Picture a phenylalanine on a loop, with an aspartate on one side and a glutamate on the other. It belongs to our target, the ribosomal protein S18 acetylase RimI from Cruoricaptor ignavus, which we approach with an 81-residue minibinder.

Here is the target: MDFQKVKPENPALILEIFSAYSKTFPEEERRDEAQFSAILQNEKAAVFSIQGDFENIGYIVIWKLSDFYFIEHFEVYEKFRSKGFGSKILAKISDIFPKIILESEPSHLNKIAENRIKFYEKNGFKIIDKHYLQPSYRNDNHQVLLFLMANFSTENLDEIKDEIFRTVYSKTT

And here is the starting binder: QDDFKGLSKPTDPESRVKRFAFQLKDAVQRGKLPDNFEDALKELKEQGEKHITDPEKRKKFEAFYKDLKKAAKEVRAEQAQ

Backbone model:
Amino acid sequence: MDFQKVKPENPALILEIFSAYSKTFPEEERRDEAQFSAILQNEKAAVFSIQGDFENIGYIVIWKLSDFYFIEHFEVYEKFRSKGFGSKILAKISDIFPKIILESEPSHLNKIAENRIKFYEKNGFKIIDKHYLQPSYRNDNHQVLLFLMANFSTENLDEIKDEIFRTVYSKTT
Amino acid sequence: QDDFKGLSKPTDPESRVKRFAFQLKDAVQRGKLPDNFEDALKELKEQGEKHITDPEKRKKFEAFYKDLKKAAKEVRAEQAQ
Repeated sequence: MDFQKVKPENPALILEIFSAYSKTFPEEERRDEAQFSAILQNEKAAVFSIQGDFENIGYIVIWKLSDFYFIEHFEVYEKFRSKGFGSKILAKISDIFPKIILESEPSHLNKIAENRIKFYEKNGFKIIDKHYLQPSYRNDNHQVLLFLMANFSTENLDEIKDEIFRTVYSKTT
Repeated sequence: QDDFKGLSKPTDPESRVKRFAFQLKDAVQRGKLPDNFEDALKELKEQGEKHITDPEKRKKFEAFYKDLKKAAKEVRAEQAQ
């Protein structure tokens, strides 16, 4: 499998990814179309299309922060799920970007969320904050309770969260 | 310059064909075909026929190539002389 950085000048690929993204993530947990397109021009961010045998199998939205990388969104398309692609992708990403932080739905929410936490734990991630409040993507005070997970030993959790909020969610604290 | 380095360079011929295929697809999707693009399409077809030997992968390659060639013709028509 290979990773293709999505270019702002490739509208067909952007549309393919955003179409899947907007169906997978509720409006309150994702960027709208304009916000998503803006990522493609942000030097701290990238969207990669993930490619298998002549098919796009998923995508990842990833940010380079001061001392770690942050995965904002990661999806294996439904057709390719439960075939081990998720673990292979995380292994490849971890080889390229050794320090990763991500958000995941709390394990007590439902079976899908529980299985997703177990999937990340199997891939070297640990929960580092069970009280993480994701800022709104909108101009409101909405917050979403998520678990924050990392594949490395973390210190100064408040500083980590402040940087995520400022850089990824454009929020001041 | 780009801190989001992709995977390491492919070392086997099949992986090189797959990367080449998606490079050509990206060019078509961006609508920016160089004058020699049809030569690149011929090279992709030749390399695919040579190195994609698994029957199931061969079917995927042939479908990909057919769609890519069709899309390139459409871009050329939009560039119309």

That loop residue is the target's Phe54, and the binder's second and fourth helices gather around it. Every structure and change in binding you will meet is computed, with no measurement to confirm it. Each trial modifies the best design so far, which we call the reference.

## Trial 1: Positions 8 and 12

What Ser8Asp and Asp12Thr do to predicted binding is strengthen it. Binder position 8, in the first helix, goes from no lasting contact to brushing the target's Phe3, Lys5 and Phe48, while loop position 12 stays clear. An acid near a lysine may help, but such faint contacts explain little. We keep both changes.

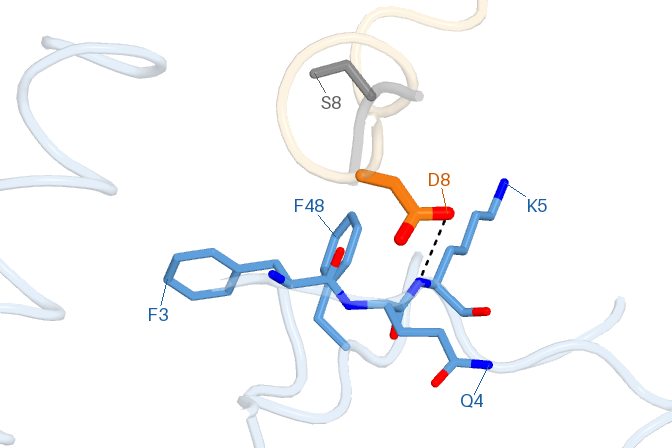
Ser8Asp near the target's Phe3, Gln4, Lys5 and Phe48, with the old binder laid onto the new pose, the old side chain gray, the new one orange and target residues blue. Here and below, any dashes link polar atoms that lie close in one sampled model; the discussion ignores those that don't recur across predictions.

## Trial 2: Positions 21 and 57

By the model's reckoning, the Ala21Tyr and Lys57His variant binds more weakly than the reference. The binder's Ala21 rests against target Phe54, and its Lys57 against target Asp53. The variant cannot be placed reliably, so crowding by tyrosine and loss of positive charge are only guesses.

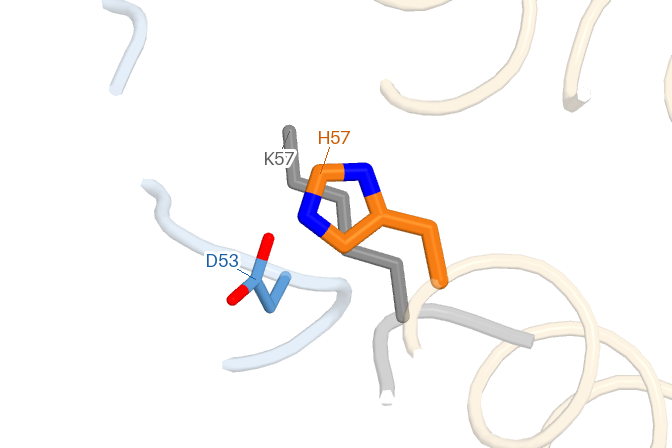
Lys57His beside the target's Asp53.

## Trial 3: Positions 22 and 64

Our calculations indicate that Phe22Met with Phe64Met disfavors complex formation. Both binder rings, from the second and fourth helices, lean on target Phe54. Flexible methionines may cradle it less well, though again the model finds no trustworthy placement.

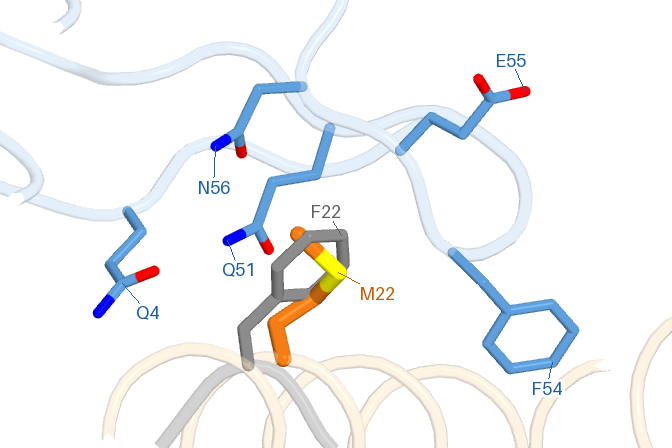
Phe22Met among the target's Gln4, Gln51, Phe54, Glu55 and Asn56.

## Trial 4: Positions 29 and 30

Following Gln29Lys and Arg30Gly, the complex shows improved predicted binding. In the binder's second helix, position 29 trades contact with target Ala12 for a salt bridge to target Glu16. Arg30 has no stable partner, and its replacement just grazes that alanine. The charge pair is a plausible cause, although the binder's Ser15 and Arg19 also gain hydrogen bonds. Both changes carry forward.

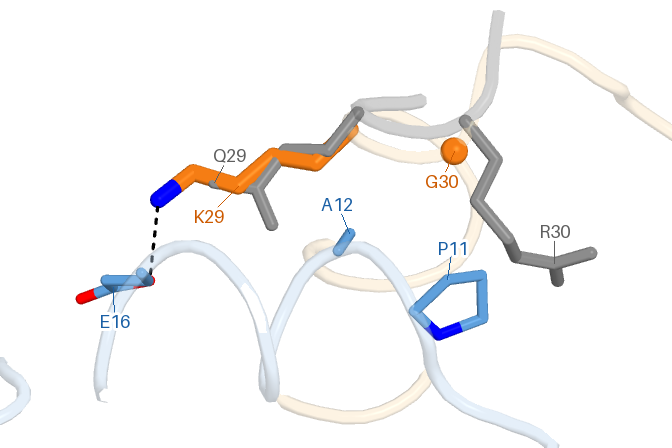
Gln29Lys and Arg30Gly near the target's Pro11, Ala12 and Glu16.

## Trial 5: Positions 4 and 29

What Phe4Leu and Lys29Gln do to modelled binding is weaken it sharply. The binder's Phe4, in the first helix, fills a largely hydrophobic pocket. Leucine still reaches the target's Ala45, Ala46, Tyr69 and Phe97, but loses Lys44, Phe48, Ile62, Trp63 and Lys64. Glutamine also gives up the bridge to target Glu16, so either loss could contribute.

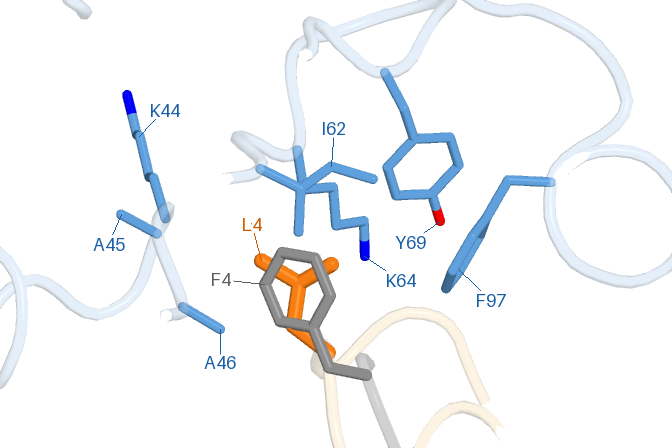
Phe4Leu among the target's Lys44, Ala45, Ala46, Ile62, Lys64, Tyr69 and Phe97.

## Trial 6: Position 4

The model reckons the Phe4Trp variant a stronger binder than the reference. Tryptophan meets the same target residues as phenylalanine, so its broader ring probably fills the pocket more completely. Next door, the binder's Lys5 settles against target Ile96 and Phe97, while its Asp3 loses a salt bridge to target Lys64. This change stands alone, so it earns the credit, and we keep it.

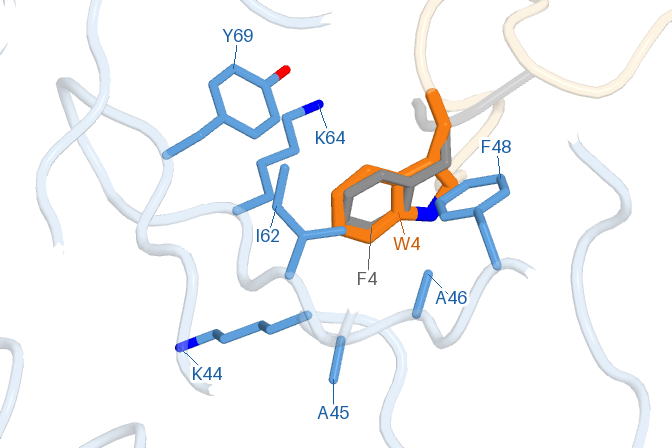
Phe4Trp among the target's Lys44, Ala45, Ala46, Phe48, Ile62, Lys64 and Tyr69.

## Trial 7: Positions 3 and 22

The calculations indicate that Asp3Ala with Phe22Tyr strongly disfavors the complex. Binder position 3 goes from no firm contact to skimming the pocket's rim. Tyr22 adds hydrogen bonds to the target backbone at Gly52, Phe54 and Glu55, but loses touch with Asn56. Burying a hydroxyl costs it its water, and the new bonds may not repay that. We cannot separate the two changes.

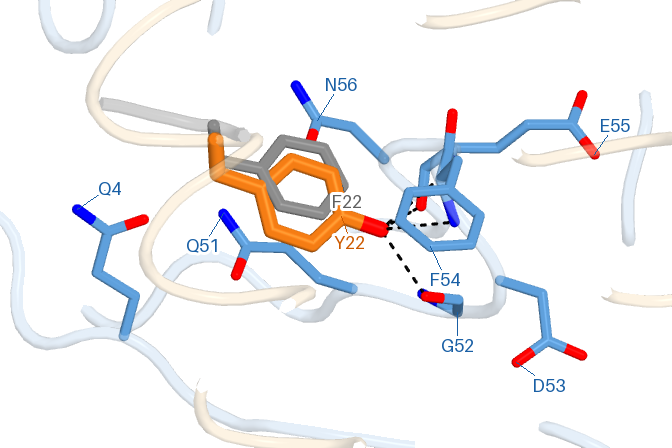
Phe22Tyr beside the target's Gln4, Gln51, Gly52, Asp53, Phe54, Glu55 and Asn56.

## Trial 8: Positions 61 and 64

After Phe61Tyr and Phe64Leu, predicted binding is badly impaired. Both positions, in the binder's fourth helix, touch target Phe54 before and after, so their contacts do not explain the drop. Perhaps the added hydroxyl or the missing ring disturbs the fit.

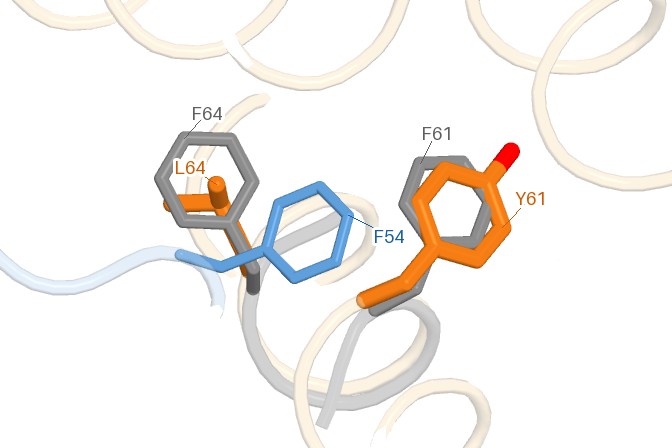
Phe61Tyr and Phe64Leu around the target's Phe54.

## Trial 9: Positions 3 and 15

What Asp3Ala and Ser15Ala are expected to do to binding is weaken it. The binder's Ala3 gains contact with target Tyr69 and Phe97, while position 15, in its second helix, forfeits a hydrogen bond to target Asp2. The small hydrophobic gain apparently does not cover the losses, which include binder Lys5 leaving target Ile96 and Phe97.

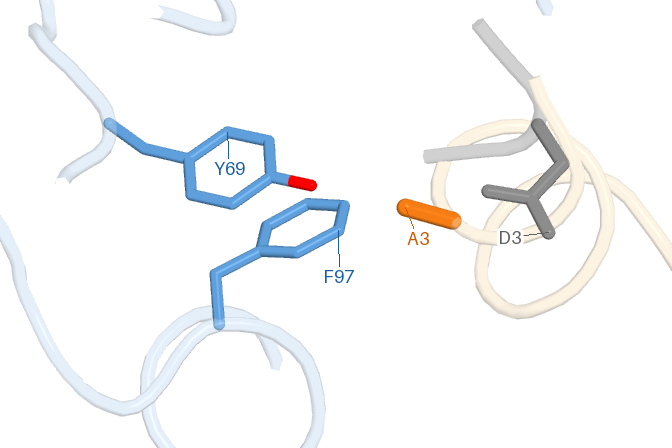
Asp3Ala near the target's Tyr69 and Phe97, with the old binder laid onto the new pose.

## Trial 10: Positions 4, 19, 22 and 67

By the model's reckoning, Trp4Phe, Arg19Phe, Phe22Tyr and Asp67Asn make a far weaker binder. The smaller ring at position 4 loses target Phe97, and Phe19 cannot make arginine's hydrogen bond to the backbone of target Phe3. Tyr22 again bonds to the target loop, while position 67 remains out of contact. Undoing the tryptophan probably accounts for part of the damage.

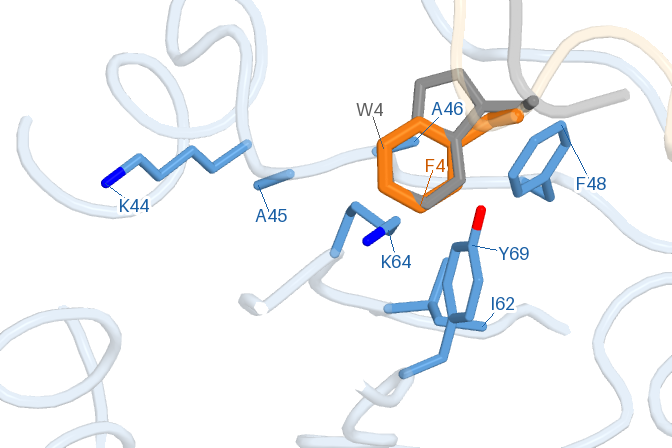
Trp4Phe among the target's Lys44, Ala45, Ala46, Phe48, Ile62, Lys64 and Tyr69.

## Trial 11: Positions 4, 18, 22 and 29

Our calculations have Trp4Met, Lys18Arg, Phe22Asn and Lys29Ser heavily disfavoring complex formation. Met4 loses the target's Lys44 and Ala45. Arg18 keeps a salt bridge to target Asp2 but drops the one to Asp53. Asn22 hydrogen-bonds to target Gln51 yet abandons Phe54, and Ser29 loses target Glu16. With so much given up, no single culprit emerges.

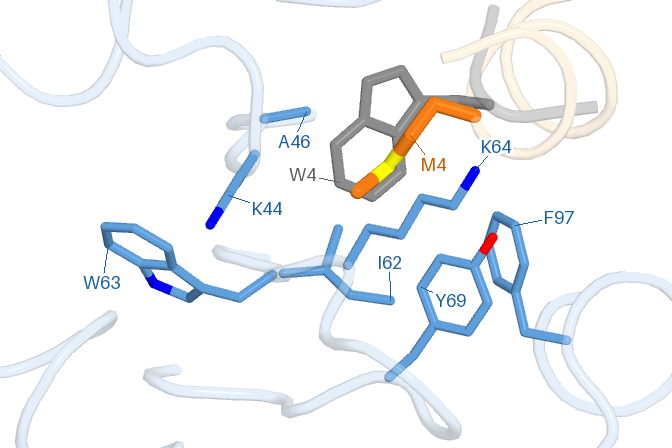
Trp4Met among the target's Lys44, Ala46, Ile62, Trp63, Lys64, Tyr69 and Phe97.

## Trial 12: Positions 7 and 14

Following Leu7Tyr and Glu14Arg, modelled binding falls steeply. The binder's Leu7, a helical turn beyond Trp4, nestles against target Phe3, Phe48, Ile93 and Phe97. Tyrosine reaches only Ile96 and Phe97, suggesting a poor match in shape. Arg14 removes a like-charge approach to target Asp53 but finds no partner.

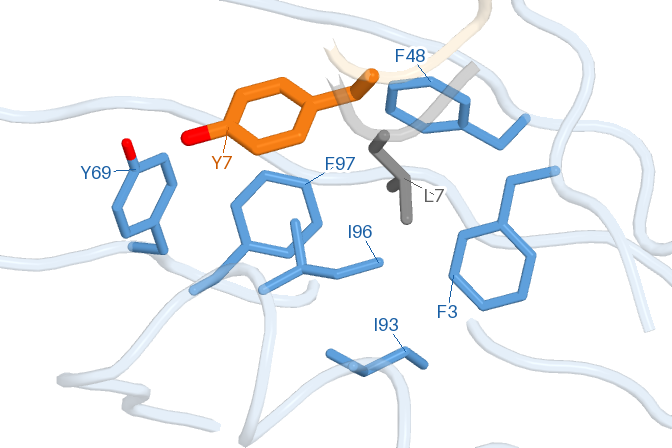
Leu7Tyr near the target's Phe3, Phe48, Tyr69, Ile93, Ile96 and Phe97.

## Trial 13: Positions 6, 15, 23 and 26

What Gly6Glu, Ser15Ala, Gln23Asp and Asp26Phe do to predicted binding is strengthen it. Phe26, in the binder's second helix, exchanges a hydrogen bond to target Asn10 for a seat against Ala12, Leu13, Glu16 and Asn56. Two previously idle positions join in: Asp23 hydrogen-bonds to target Gln4, and Glu6 lies against target Ile96. Ala15 again loses the bond to target Asp2, so that loss is tolerable here. Newly buried surface is a likely contributor, though no change is isolated. All four enter the reference.

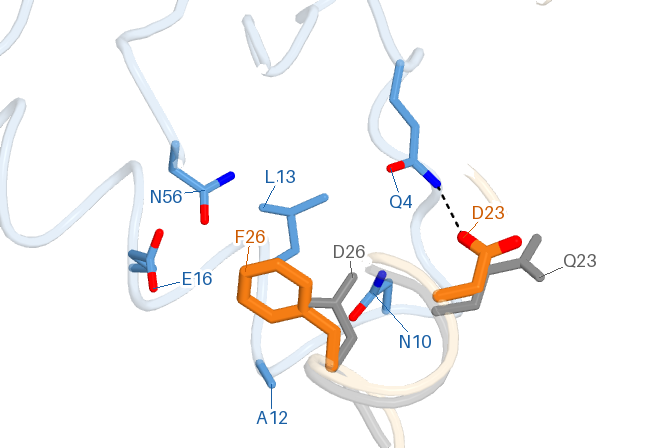
Asp26Phe and Gln23Asp near the target's Gln4, Asn10, Ala12, Leu13, Glu16 and Asn56.

## Trial 14: Positions 1 and 22

The model judges the Gln1Pro and Phe22Trp variant a weaker binder than the reference. Proline at the binder's tip loses a hydrogen bond to target Glu43. Trp22 keeps the target's Gln51 and Glu55 and gains Asn56, but leaves Phe54. The larger ring may sit awkwardly, though either change could be responsible.

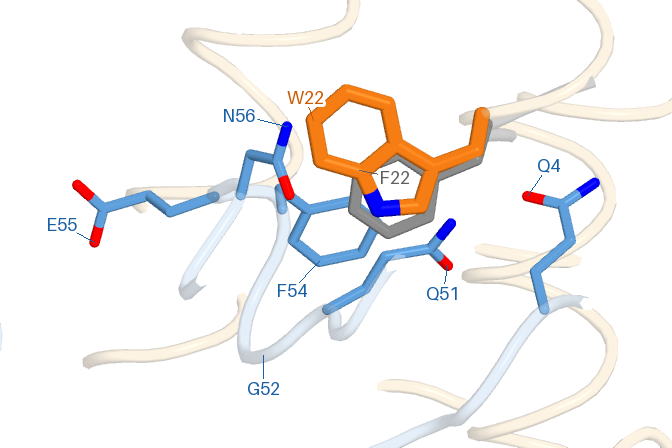
Phe22Trp beside the target's Gln4, Gln51, Gly52, Phe54, Glu55 and Asn56.

## Trial 15: Positions 7, 14, 23 and 60

Our calculations indicate that Leu7Ile, Glu14Arg, Asp23Leu and Lys60His greatly disfavor the complex. Ile7 keeps leucine's neighbors, and His60, like the lysine, only skims the target's Asp53 and Phe54. Arg14 again relieves the charge clash without pairing, and Leu23 loses the hydrogen bond to target Gln4. These modest differences hardly explain so large a drop.

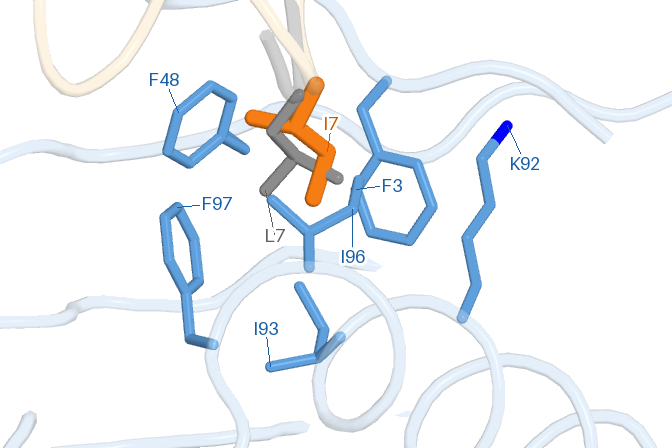
Leu7Ile among the target's Phe3, Phe48, Lys92, Ile93, Ile96 and Phe97.

## The resulting design

The best design overall comes from trial 13 and also carries the changes from trials 1, 4 and 6. It is predicted to bind far better than the start, with a confidently modelled interface.

Its sequence is: QDDWKELDKPTTPEARVKRFAFDLKFAVKGGKLPDNFEDALKELKEQGEKHITDPEKRKKFEAFYKDLKKAAKEVRAEQAQ

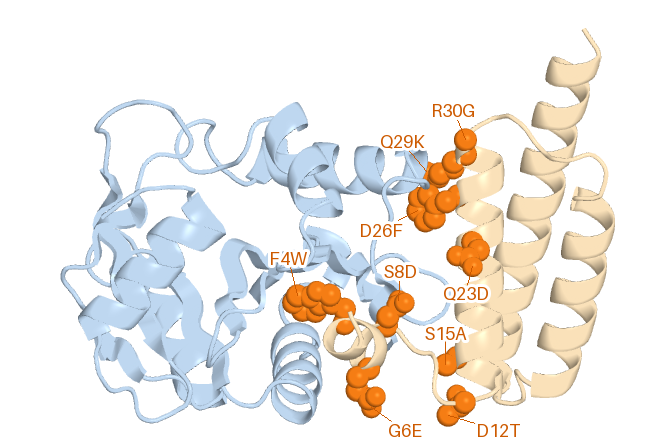
The whole final complex, with the target pale blue, the binder pale orange and side chains that differ from the start as orange spheres.

So what does this target want? The predictions favor a large aromatic at binder position 4, in the pocket lined by target Phe48, Ile62, Tyr69 and Phe97, with leucine at 7 alongside. Tryptophan over phenylalanine is our only isolated comparison; the other preferences come from grouped changes.

Around target Phe54, the predictions favor binder phenylalanines at 22, 61 and 64, alanine at 21, and lysines at 18 and 57 near target Asp53. Along the second helix, they favor phenylalanine at 26 against target Leu13, lysine at 29 opposite target Glu16, and Arg19 and Asp23 for hydrogen bonds.

They argue against shrinking the anchor at 4 or replacing the rings around target Phe54. Be wary, too, of apparent repairs: tyrosine at binder position 22 adds hydrogen bonds and arginine at 14 removes a charge clash, yet every variant carrying either is predicted to bind far more weakly.